# Reading a nanobody interface on a SEC-C domain protein, one replacement at a time

The target is a SEC-C domain-containing protein, and the binder is a nanobody, a single antibody domain that makes contact mainly through three loops, CDR1 to CDR3. All structures and binding effects here are computed estimates, and only experiments could confirm them. Residues are numbered sequentially along each chain shown.

Target sequence: MKEANLCPCGSGKMYAQCCELYHKNYNAPTCETLMRSRYSAFVFGLIDYLYETTHPSHRTKKLKEEITFTCKGLAWTKLEVLETWQGGENDKVGKVSFRASYVQDGHEGLHGEHSRFKRYGKAWMYVDGEVKGE

Starting nanobody: QVQLVQSGGGLVQAGGSLRLSCAASVRLFIFYGMGWYRQAPGKQRELVADILAPGTPDYADSGKGRFTISRDNAKNTVYLQMNRLKPEDTAVYYCHALRRFLGFIEAWGQGTQVTVSS

Predicted complex (target, then binder):
Amino acid sequence: MKEANLCPCGSGKMYAQCCELYHKNYNAPTCETLMRSRYSAFVFGLIDYLYETTHPSHRTKKLKEEITFTCKGLAWTKLEVLETWQGGENDKVGKVSFRASYVQDGHEGLHGEHSRFKRYGKAWMYVDGEVKGE
Amino acid sequence: QVQLVQSGGGLVQAGGSLRLSCAASVRLFIFYGMGWYRQAPGKQRELVADILAPGTPDYADSGKGRFTISRDNAKNTVYLQMNRLKPEDTAVYYCHALRRFLGFIEAWGQGTQVTVSS
């Protein structure tokens, strides 16, 4: 498998056969899949995907600016999904614990988060997250 | 844990100036929205000014034209410059930090008394 075409989310699959499917169709079937696809969207700067997969109750008027600023200000280098709670295809709520490595202004860092997800209609949406270390 | 340490309050005569400071003990300070709130005796806590990340300063009407919020990202510090102070500006002023993107974090400073005598 060629590393240049691997999905940034760390699934081991090619991007075209992994997160790209969800970036095109906005249809991640589980919380973990949504979380991985949002990570890849940060890597590629897919602003609209990140906005549209944020639960409407948490879309501030500045959200797109914040997403853009974050994509420009952090370079994500590795994702580790640690644990999930519910969030399957038949669930209405779910949580994902993860760690993501980054570089910011030349400094390496680690972002740990326990993220909440809820369906809005049939789609999984990111709600918010509790920071578990930086 | 996030800690916000405030300084710069005190007693000042009407027409005078004060500068409030708030230093944050956080990583990734540039992604926090910072603000100042105040609470006078018997009143609800109200926004005075904020400077979001990213964004430009925004001001409540009570201090518009007299107050200036600024931030120094290298020092993890936000400031409120208050000019032409009035007795009705007397209150406890609170620093506020909020990050809703990259995980939720909200924190408040300990508060600093500003007293404006006539």

In the starting model, all three loops touch the target. From CDR1, the binder's Phe31 rests on the target's Phe69, Thr70, Gly73 and Leu74, with Ile30 beside it on Phe69. From CDR2, Leu52 meets Lys62, while Pro54 lies against Glu65, Glu66 and Phe69. CDR3 supplies Phe101 and Leu102, which settle among largely nonpolar target residues, and Arg99, which forms a salt bridge with Glu134. This design is the first incumbent, the running best against which each round is compared.

## Round 1: I30F, R99Y and F104L

What happens when Ile30 in CDR1 becomes Phe while, in CDR3, Arg99 becomes Tyr and Phe104 becomes Leu?

Result: The triple replacement ranks far worse, so the starting design remains the incumbent. There, Ile30 packs against the target's Phe69, Arg99 pairs with Glu134, and the backbones of Phe104 and Gly129 share a hydrogen bond. The variant cannot be placed with confidence, so its new contacts can't be read. One likely factor is that Tyr99 has no charge to offer Glu134, but the three changes can't be separated.

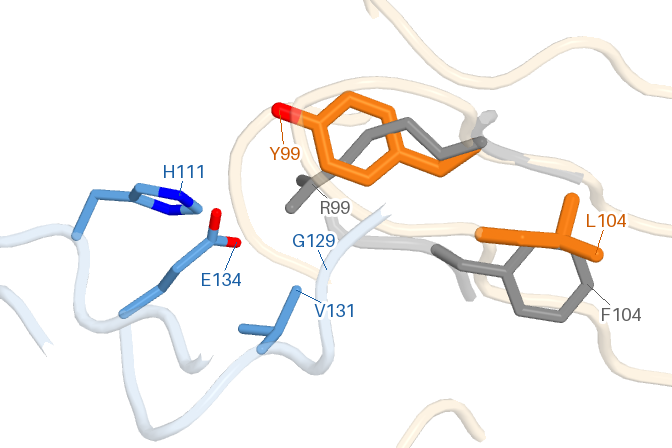
Close-up of R99Y and F104L near the target's His111, Gly129, Val131 and Glu134, laid onto the earlier design's pose, with old side chains gray, new ones orange and target residues blue. Each close-up shows one of several predicted models, with close polar atoms joined by dashes; the discussion ignores those that don't recur across predictions.

## Round 2: I30Q, G33R and F104T

Can CDR1 take Gln at position 30 and Arg at position 33 while CDR3 takes Thr at 104?

Result: This set is predicted to improve binding by a large margin and becomes the new incumbent. Gly33 had no steady contact. Arg33 forms salt bridges with the target's Glu65 and Glu66, though it also sits near the like-charged Lys62. Gln30 only grazes Phe69 and Gln104, and Thr104 lies lightly near Tyr126, Gly129 and Val131. The pose shifts too, and the binder's Asp50 now pairs with Lys62. The new opposite-charge pairs probably help, though no single replacement can claim the gain.

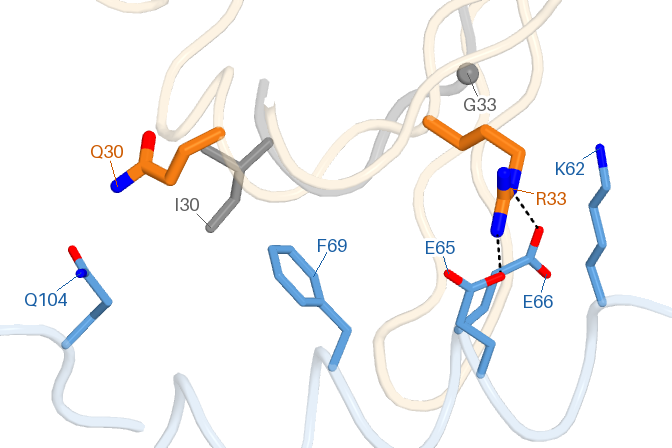
Close-up of I30Q and G33R near the target's Lys62, Glu65, Glu66, Phe69 and Gln104.

## Round 3: R33Q, L102F and T104M

How does the incumbent respond to Gln at 33, Phe at 102 and Met at 104?

Result: Affinity is expected to fall sharply, and the incumbent stays. Gln33 merely grazes Lys62 and Glu66, where Arg33 had salt bridges to both glutamates. Phe102 keeps the target's Trp76 and His111 but exchanges Tyr39, Phe42 and Phe98 for Thr70 and Leu74. Met104 gains a backbone-to-backbone hydrogen bond with Gly129. Neutral Gln cannot replace Arg's charge pairing, which may account for part of the loss.

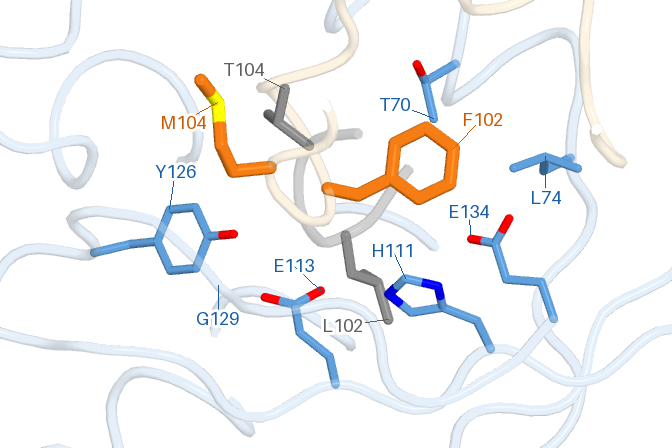
Close-up of L102F and T104M near the target's Thr70, Leu74, His111, Gly129 and Glu134.

## Round 4: R33Y and L102I

Would Tyr at 33 and Ile at 102 serve as well as Arg and Leu?

Result: The pair ranks far worse and is not carried forward. Tyr33 still packs on Lys62 and Glu66 and hydrogen-bonds to Glu65, but the salt bridges are gone. Ile102 keeps only Phe42 from Leu102's set of Tyr39, Phe42, Trp76, Phe98 and His111. Losing charge pairing at 33 is a plausible reason, with the poorer packing at 102 mixed in.

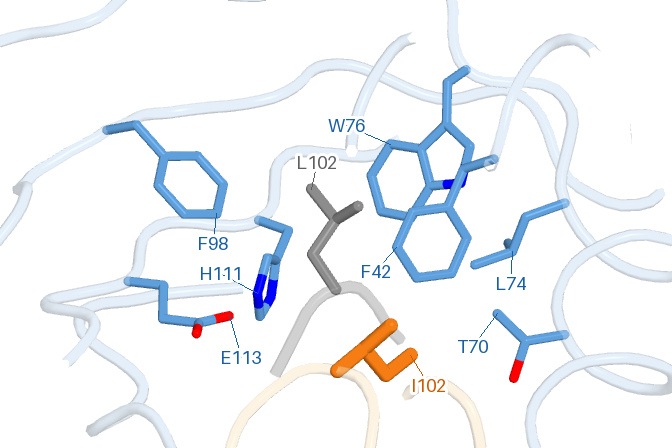
Close-up of L102I near the target's Phe42, Leu74, Trp76, Phe98 and His111.

## Round 5: Q30F and T104I

What if two polar residues turn nonpolar, with Phe at 30 and Ile at 104?

Result: Binding is predicted to be strongly impaired, and the incumbent holds. Phe30 packs on the target's Phe69, which Gln30 only grazed, while Ile104 lies as lightly against Tyr126, Gly129 and Val131 as Thr104 did. Elsewhere, Arg99 loses its hydrogen bond to His111, and Leu102 loses Tyr39. These modest shifts do not explain so large a drop.

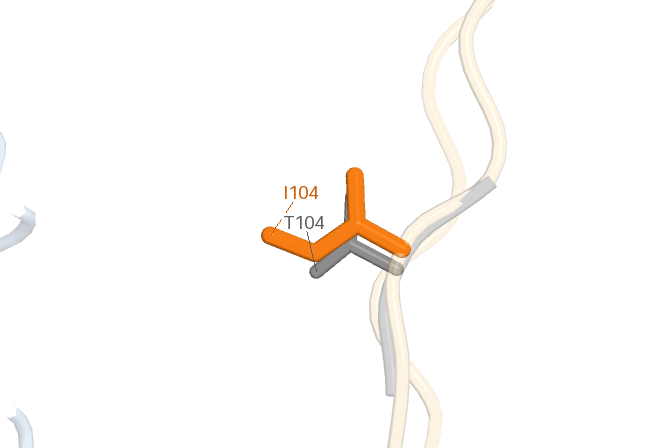
Close-up of T104I in the binder's CDR3, with no target residue close enough to be drawn.

## Round 6: R33I and L102M

Can Ile at 33 and Met at 102 hold the same ground?

Result: The variant ranks worse, though not drastically so, and the incumbent is kept. Ile33 still packs on Lys62 and Glu66 but has no charge for a salt bridge, a likely cost. Met102 retains Trp76 and His111, adds Thr70 and Leu74, and gives up Tyr39, Phe42 and Phe98. New hydrogen bonds to Glu65, from the backbone of Ala53 and from Thr56, do not make up the difference.

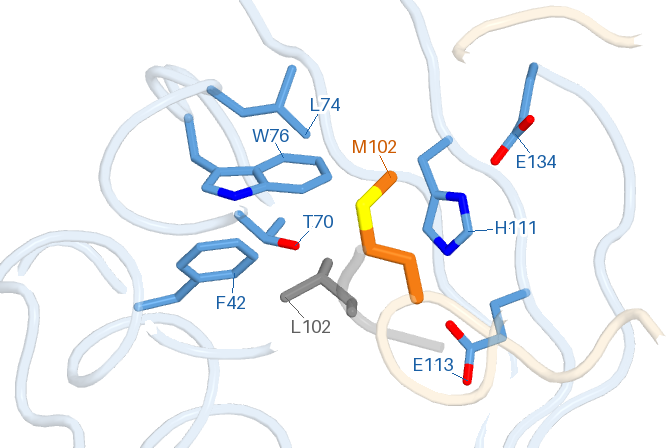
Close-up of L102M near the target's Phe42, Thr70, Leu74, Trp76 and His111.

## Round 7: F31L and L98W

How do a smaller residue at 31 and a larger one at 98 fare together?

Result: This combination is expected to reduce affinity greatly, so nothing changes in the incumbent. Phe31 touches the target's Phe69, Gly73, Leu74 and Gln104, whereas Leu31 reaches only Thr70 and Leu74. Trp98 grazes Glu66, just as Leu98 did. Leu is smaller than Phe and lacks its aromatic ring, which may weaken the hold on this patch.

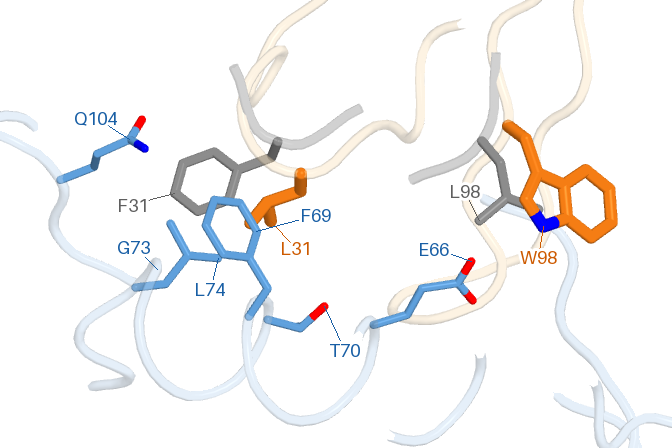
Close-up of F31L and L98W near the target's Glu66, Phe69, Thr70, Leu74 and Gln104.

## Round 8: R99Y and R100K

Can the neighbouring arginines in CDR3 give way to Tyr at 99 and Lys at 100?

Result: The double replacement ranks far worse, and the incumbent survives. Its Arg99 hydrogen-bonds to the target's His111 and pairs with Glu134. Its Arg100 packs on Leu63 and Glu66, pairs with Glu66, and hydrogen-bonds to Thr70 through its backbone. With no trustworthy placement for the variant, its replacement contacts are unknown. Tyr99's missing charge is one candidate cause. Lys100 keeps its charge, so charge alone can't explain any effect there.

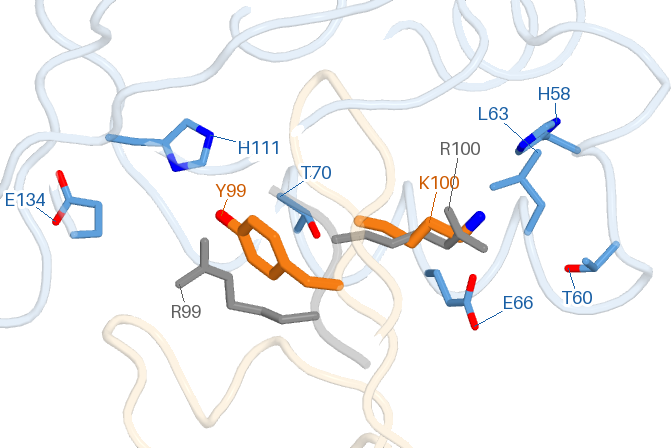
Close-up of R99Y and R100K near the target's Leu63, Glu66, Thr70, His111 and Glu134.

## Round 9: L52H and R99T

Does the interface accept His at 52 in CDR2 alongside Thr at 99 in CDR3?

Result: Predicted binding drops by a wide margin, leaving the incumbent in place. His52 stays on the target's Glu66 and Phe69 but leaves Glu65. Thr99 makes no steady contact, so both the salt bridge to Glu134 and the hydrogen bond to His111 vanish. Thr is shorter than Arg and uncharged, which probably matters, though L52H may contribute.

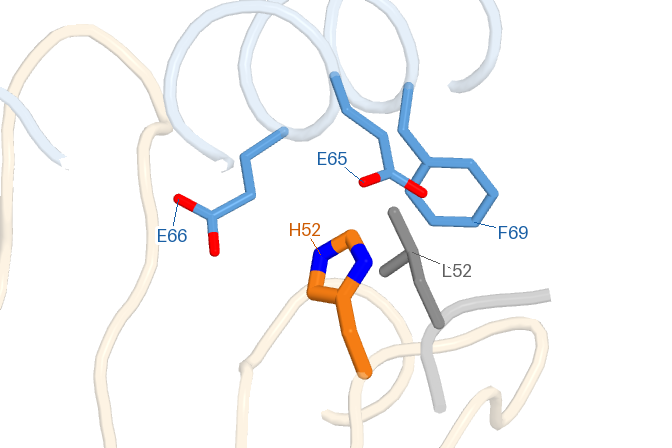
Close-up of L52H near the target's Glu65, Glu66 and Phe69.

## Round 10: T56V and R100N

What do Val at 56 and Asn at 100 do?

Result: The variant is predicted to impair binding severely and is set aside. Neither Thr56 nor Val56 has a steady contact. Asn100 only grazes the target's Thr60 and Glu66, so Arg100's salt bridge to Glu66, its packing and its backbone hydrogen bond are all lost. A short, neutral side chain cannot reproduce that charge pairing, a probable part of the decline.

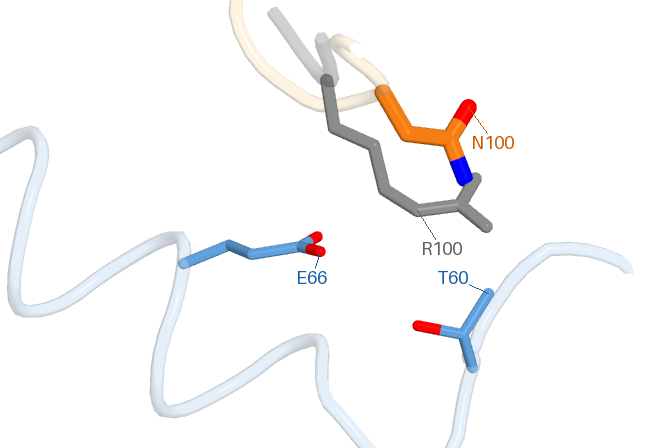
Close-up of R100N near the target's Thr60 and Glu66, with the old binder laid onto the new pose.

## Round 11: R33I, R100G and L102M

What does Gly at 100 do when added to round 6's pair, Ile at 33 and Met at 102?

Result: The trio ranks far worse, and the incumbent remains. No confident placement emerges, so its contacts can't be described. Since the pair alone gave a smaller loss against this same incumbent, R100G appears to deepen the damage. Gly has no side chain with which to replace Arg100's packing or its salt bridge to Glu66.

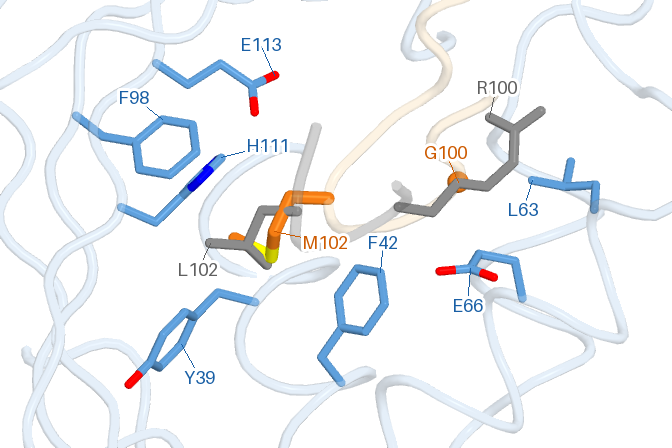
Close-up of R100G and L102M near the target's Tyr39, Phe42, Leu63, Glu66 and His111.

## Round 12: F101K and I105P

Will CDR3 tolerate Lys at 101 and Pro at 105?

Result: Affinity is expected to be much reduced, and the incumbent stands. Phe101 packs among the target's Thr70, Leu74, Trp76 and Tyr102, while Ile105 rests on Val131. The variant has no reliable placement. A charged Lys is probably a poor fit for the mostly nonpolar surroundings of Phe101, but I105P could be equally responsible.

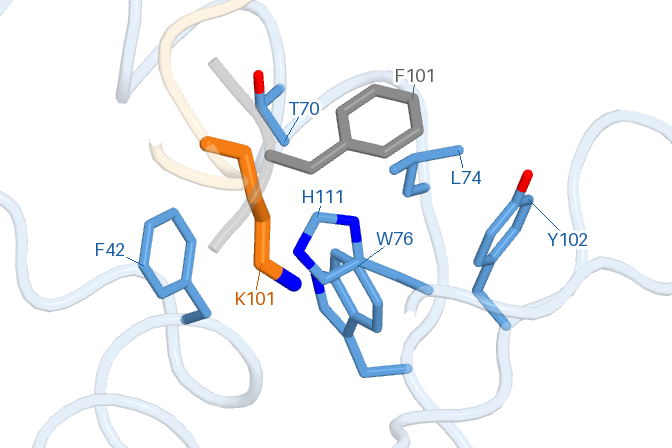
Close-up of F101K near the target's Phe42, Thr70, Leu74, Trp76 and Tyr102, laid onto the earlier design's pose.

## Round 13: F31L, L98P and R100V

How does Leu at 31 behave alongside Pro at 98 and Val at 100?

Result: These three together rank far worse, so the incumbent is unchanged. Leu31 keeps the target's Phe69 and Leu74 and adds Thr70, but loses Gly73 and Gln104. Pro98 and Val100 have no steady contacts. The pose shifts, and Arg99 loses its salt bridge with Glu134. Uncharged Val cannot pair with Glu66 as Arg100 did, one likely cause among several.

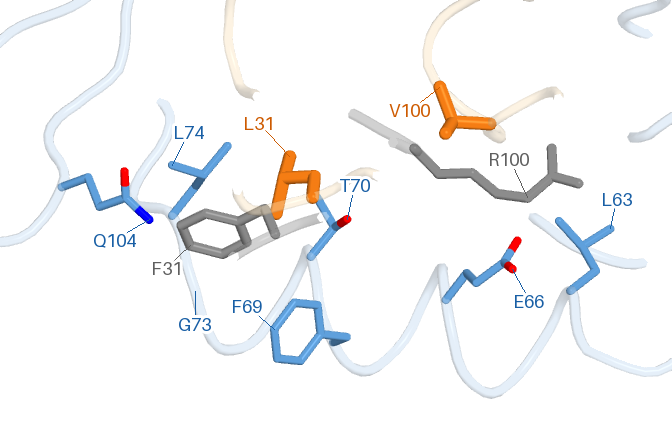
Close-up of F31L and R100V near the target's Leu63, Glu66, Phe69, Leu74 and Gln104.

## Round 14: A53G and F101H

Can Gly replace Ala53 while His replaces Phe101?

Result: The pair is predicted to improve binding and becomes the new incumbent. Gly53 grazes the target's Phe69 much as Ala53 did. His101 leaves Leu74, Trp76 and Tyr102, packs instead on Glu66, Ile67 and Thr70, and hydrogen-bonds to Thr70. Arg33 loses its salt bridge with Glu65, so the gain has a price. His is both aromatic and polar, which may suit this mixed surface.

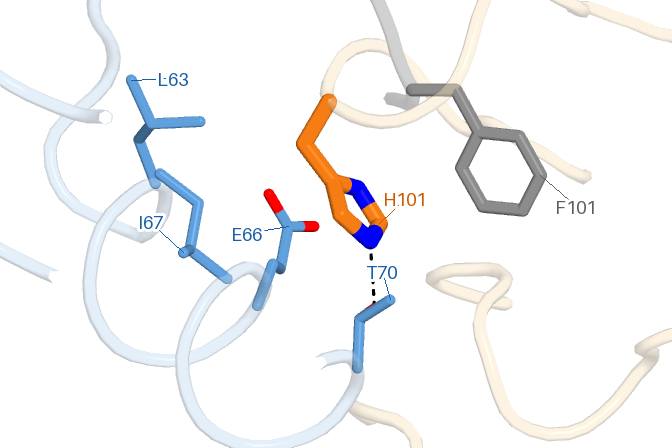
Close-up of F101H near the target's Leu63, Glu66, Ile67 and Thr70, with the old binder laid onto the new pose.

## Round 15: R33I and L102M

Does the pair from round 6 behave the same way in the new incumbent?

Result: This time it ranks about level, and the incumbent is retained. Ile33 packs on the target's Glu66 rather than Lys62. Met102 keeps Trp76 and His111 and adds Leu74, while Leu52 loses Glu66. Arg33 has no salt bridge in this incumbent, so a neutral replacement probably has less to lose.

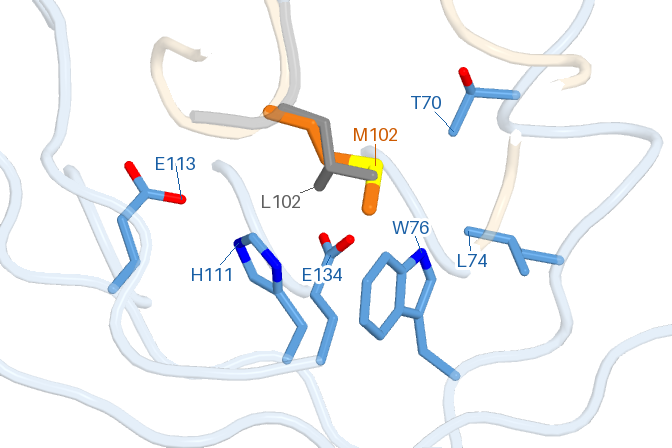
Close-up of L102M near the target's Thr70, Leu74, Trp76, His111 and Glu134.

## Round 16: P54S, P57T and R100L

What follows when CDR2 exchanges two prolines for Ser54 and Thr57, and CDR3 takes Leu at 100?

Result: The set is expected to enhance affinity and takes over as the incumbent. Ser54 keeps Pro54's contact with the target's Phe69 and adds packing and a hydrogen bond to Glu65. Thr57, like Pro57, has no steady contact. Leu100 packs on His58, where Arg100 only grazed Thr60 and Tyr126. Arg33 also regains a salt bridge with Glu66. Ser's polar side chain suits a glutamate neighbour, a plausible contribution to a shared gain.

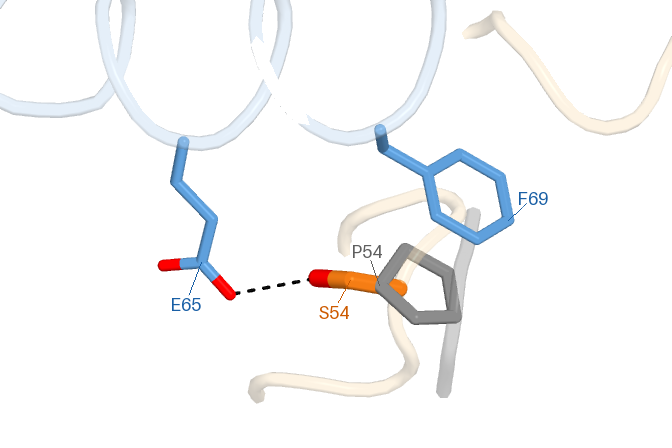
Close-up of P54S near the target's Glu65 and Phe69.

## The best design

The incumbent after round 16 is the overall best, and it ranks far better than the starting nanobody. Its modelled interface is confident.

Best nanobody: QVQLVQSGGGLVQAGGSLRLSCAASVRLFQFYRMGWYRQAPGKQRELVADILGSGTTDYADSGKGRFTISRDNAKNTVYLQMNRLKPEDTAVYYCHALRLHLGTIEAWGQGTQVTVSS

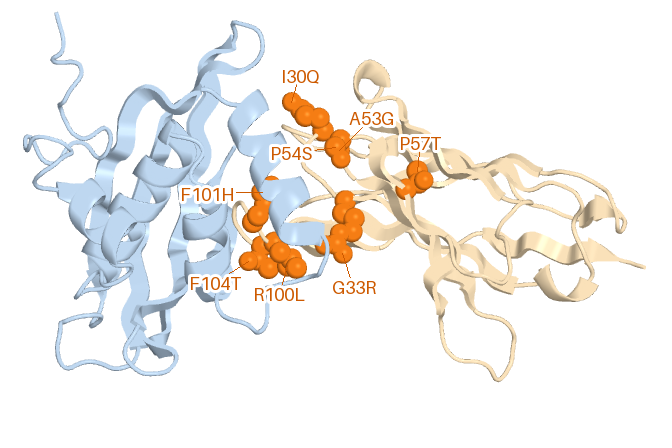
The whole complex, with the target in pale blue, the nanobody in pale orange and the side chains that differ from the start as orange spheres.

## What this target wants from a binder

The predictions favor matching charges around the target's Lys62, Glu65 and Glu66. In the best design, Asp50 and Asp58 pair with Lys62, Arg33 pairs with Glu66, and Ser54 and Thr56 hydrogen-bond to Glu65. Neutral residues at 33 accompanied losses when Arg33 held salt bridges, but Ile was about level when it held none.

Next to this charged patch, the predictions favor a large aromatic at 31, over Phe69, Thr70, Gly73 and Leu74; Leu appeared there only in losing sets. Leu52 is worth keeping, since the one set with His there lost. At 30, Gln came in with a gain, while both sets with Phe lost.

In CDR3, a positive charge at 99 looks valuable opposite Glu134, as every set with Tyr or Thr there did far worse. Position 101 favors an aromatic that can also be polar: His arrived with a gain, Lys with a large loss. Leu102 suits Trp76 and His111; Phe and Ile came with large losses, and Met with a loss or no change. Position 100 depends on context. Lys, Asn, Gly and Val all accompanied losses while Arg100 paired with Glu66, yet Leu joined a gain once that pairing was gone. Thr104 hydrogen-bonds to Gly129 in the best design, and Leu, Met and Ile there appeared only in losing sets. Ile105 covers Val131, and Pro there is best avoided.

Because every round combined replacements, these are leanings rather than rules. The safest reading is to keep the charge pairs, keep the aromatic at 31, and recheck any position after the pose shifts.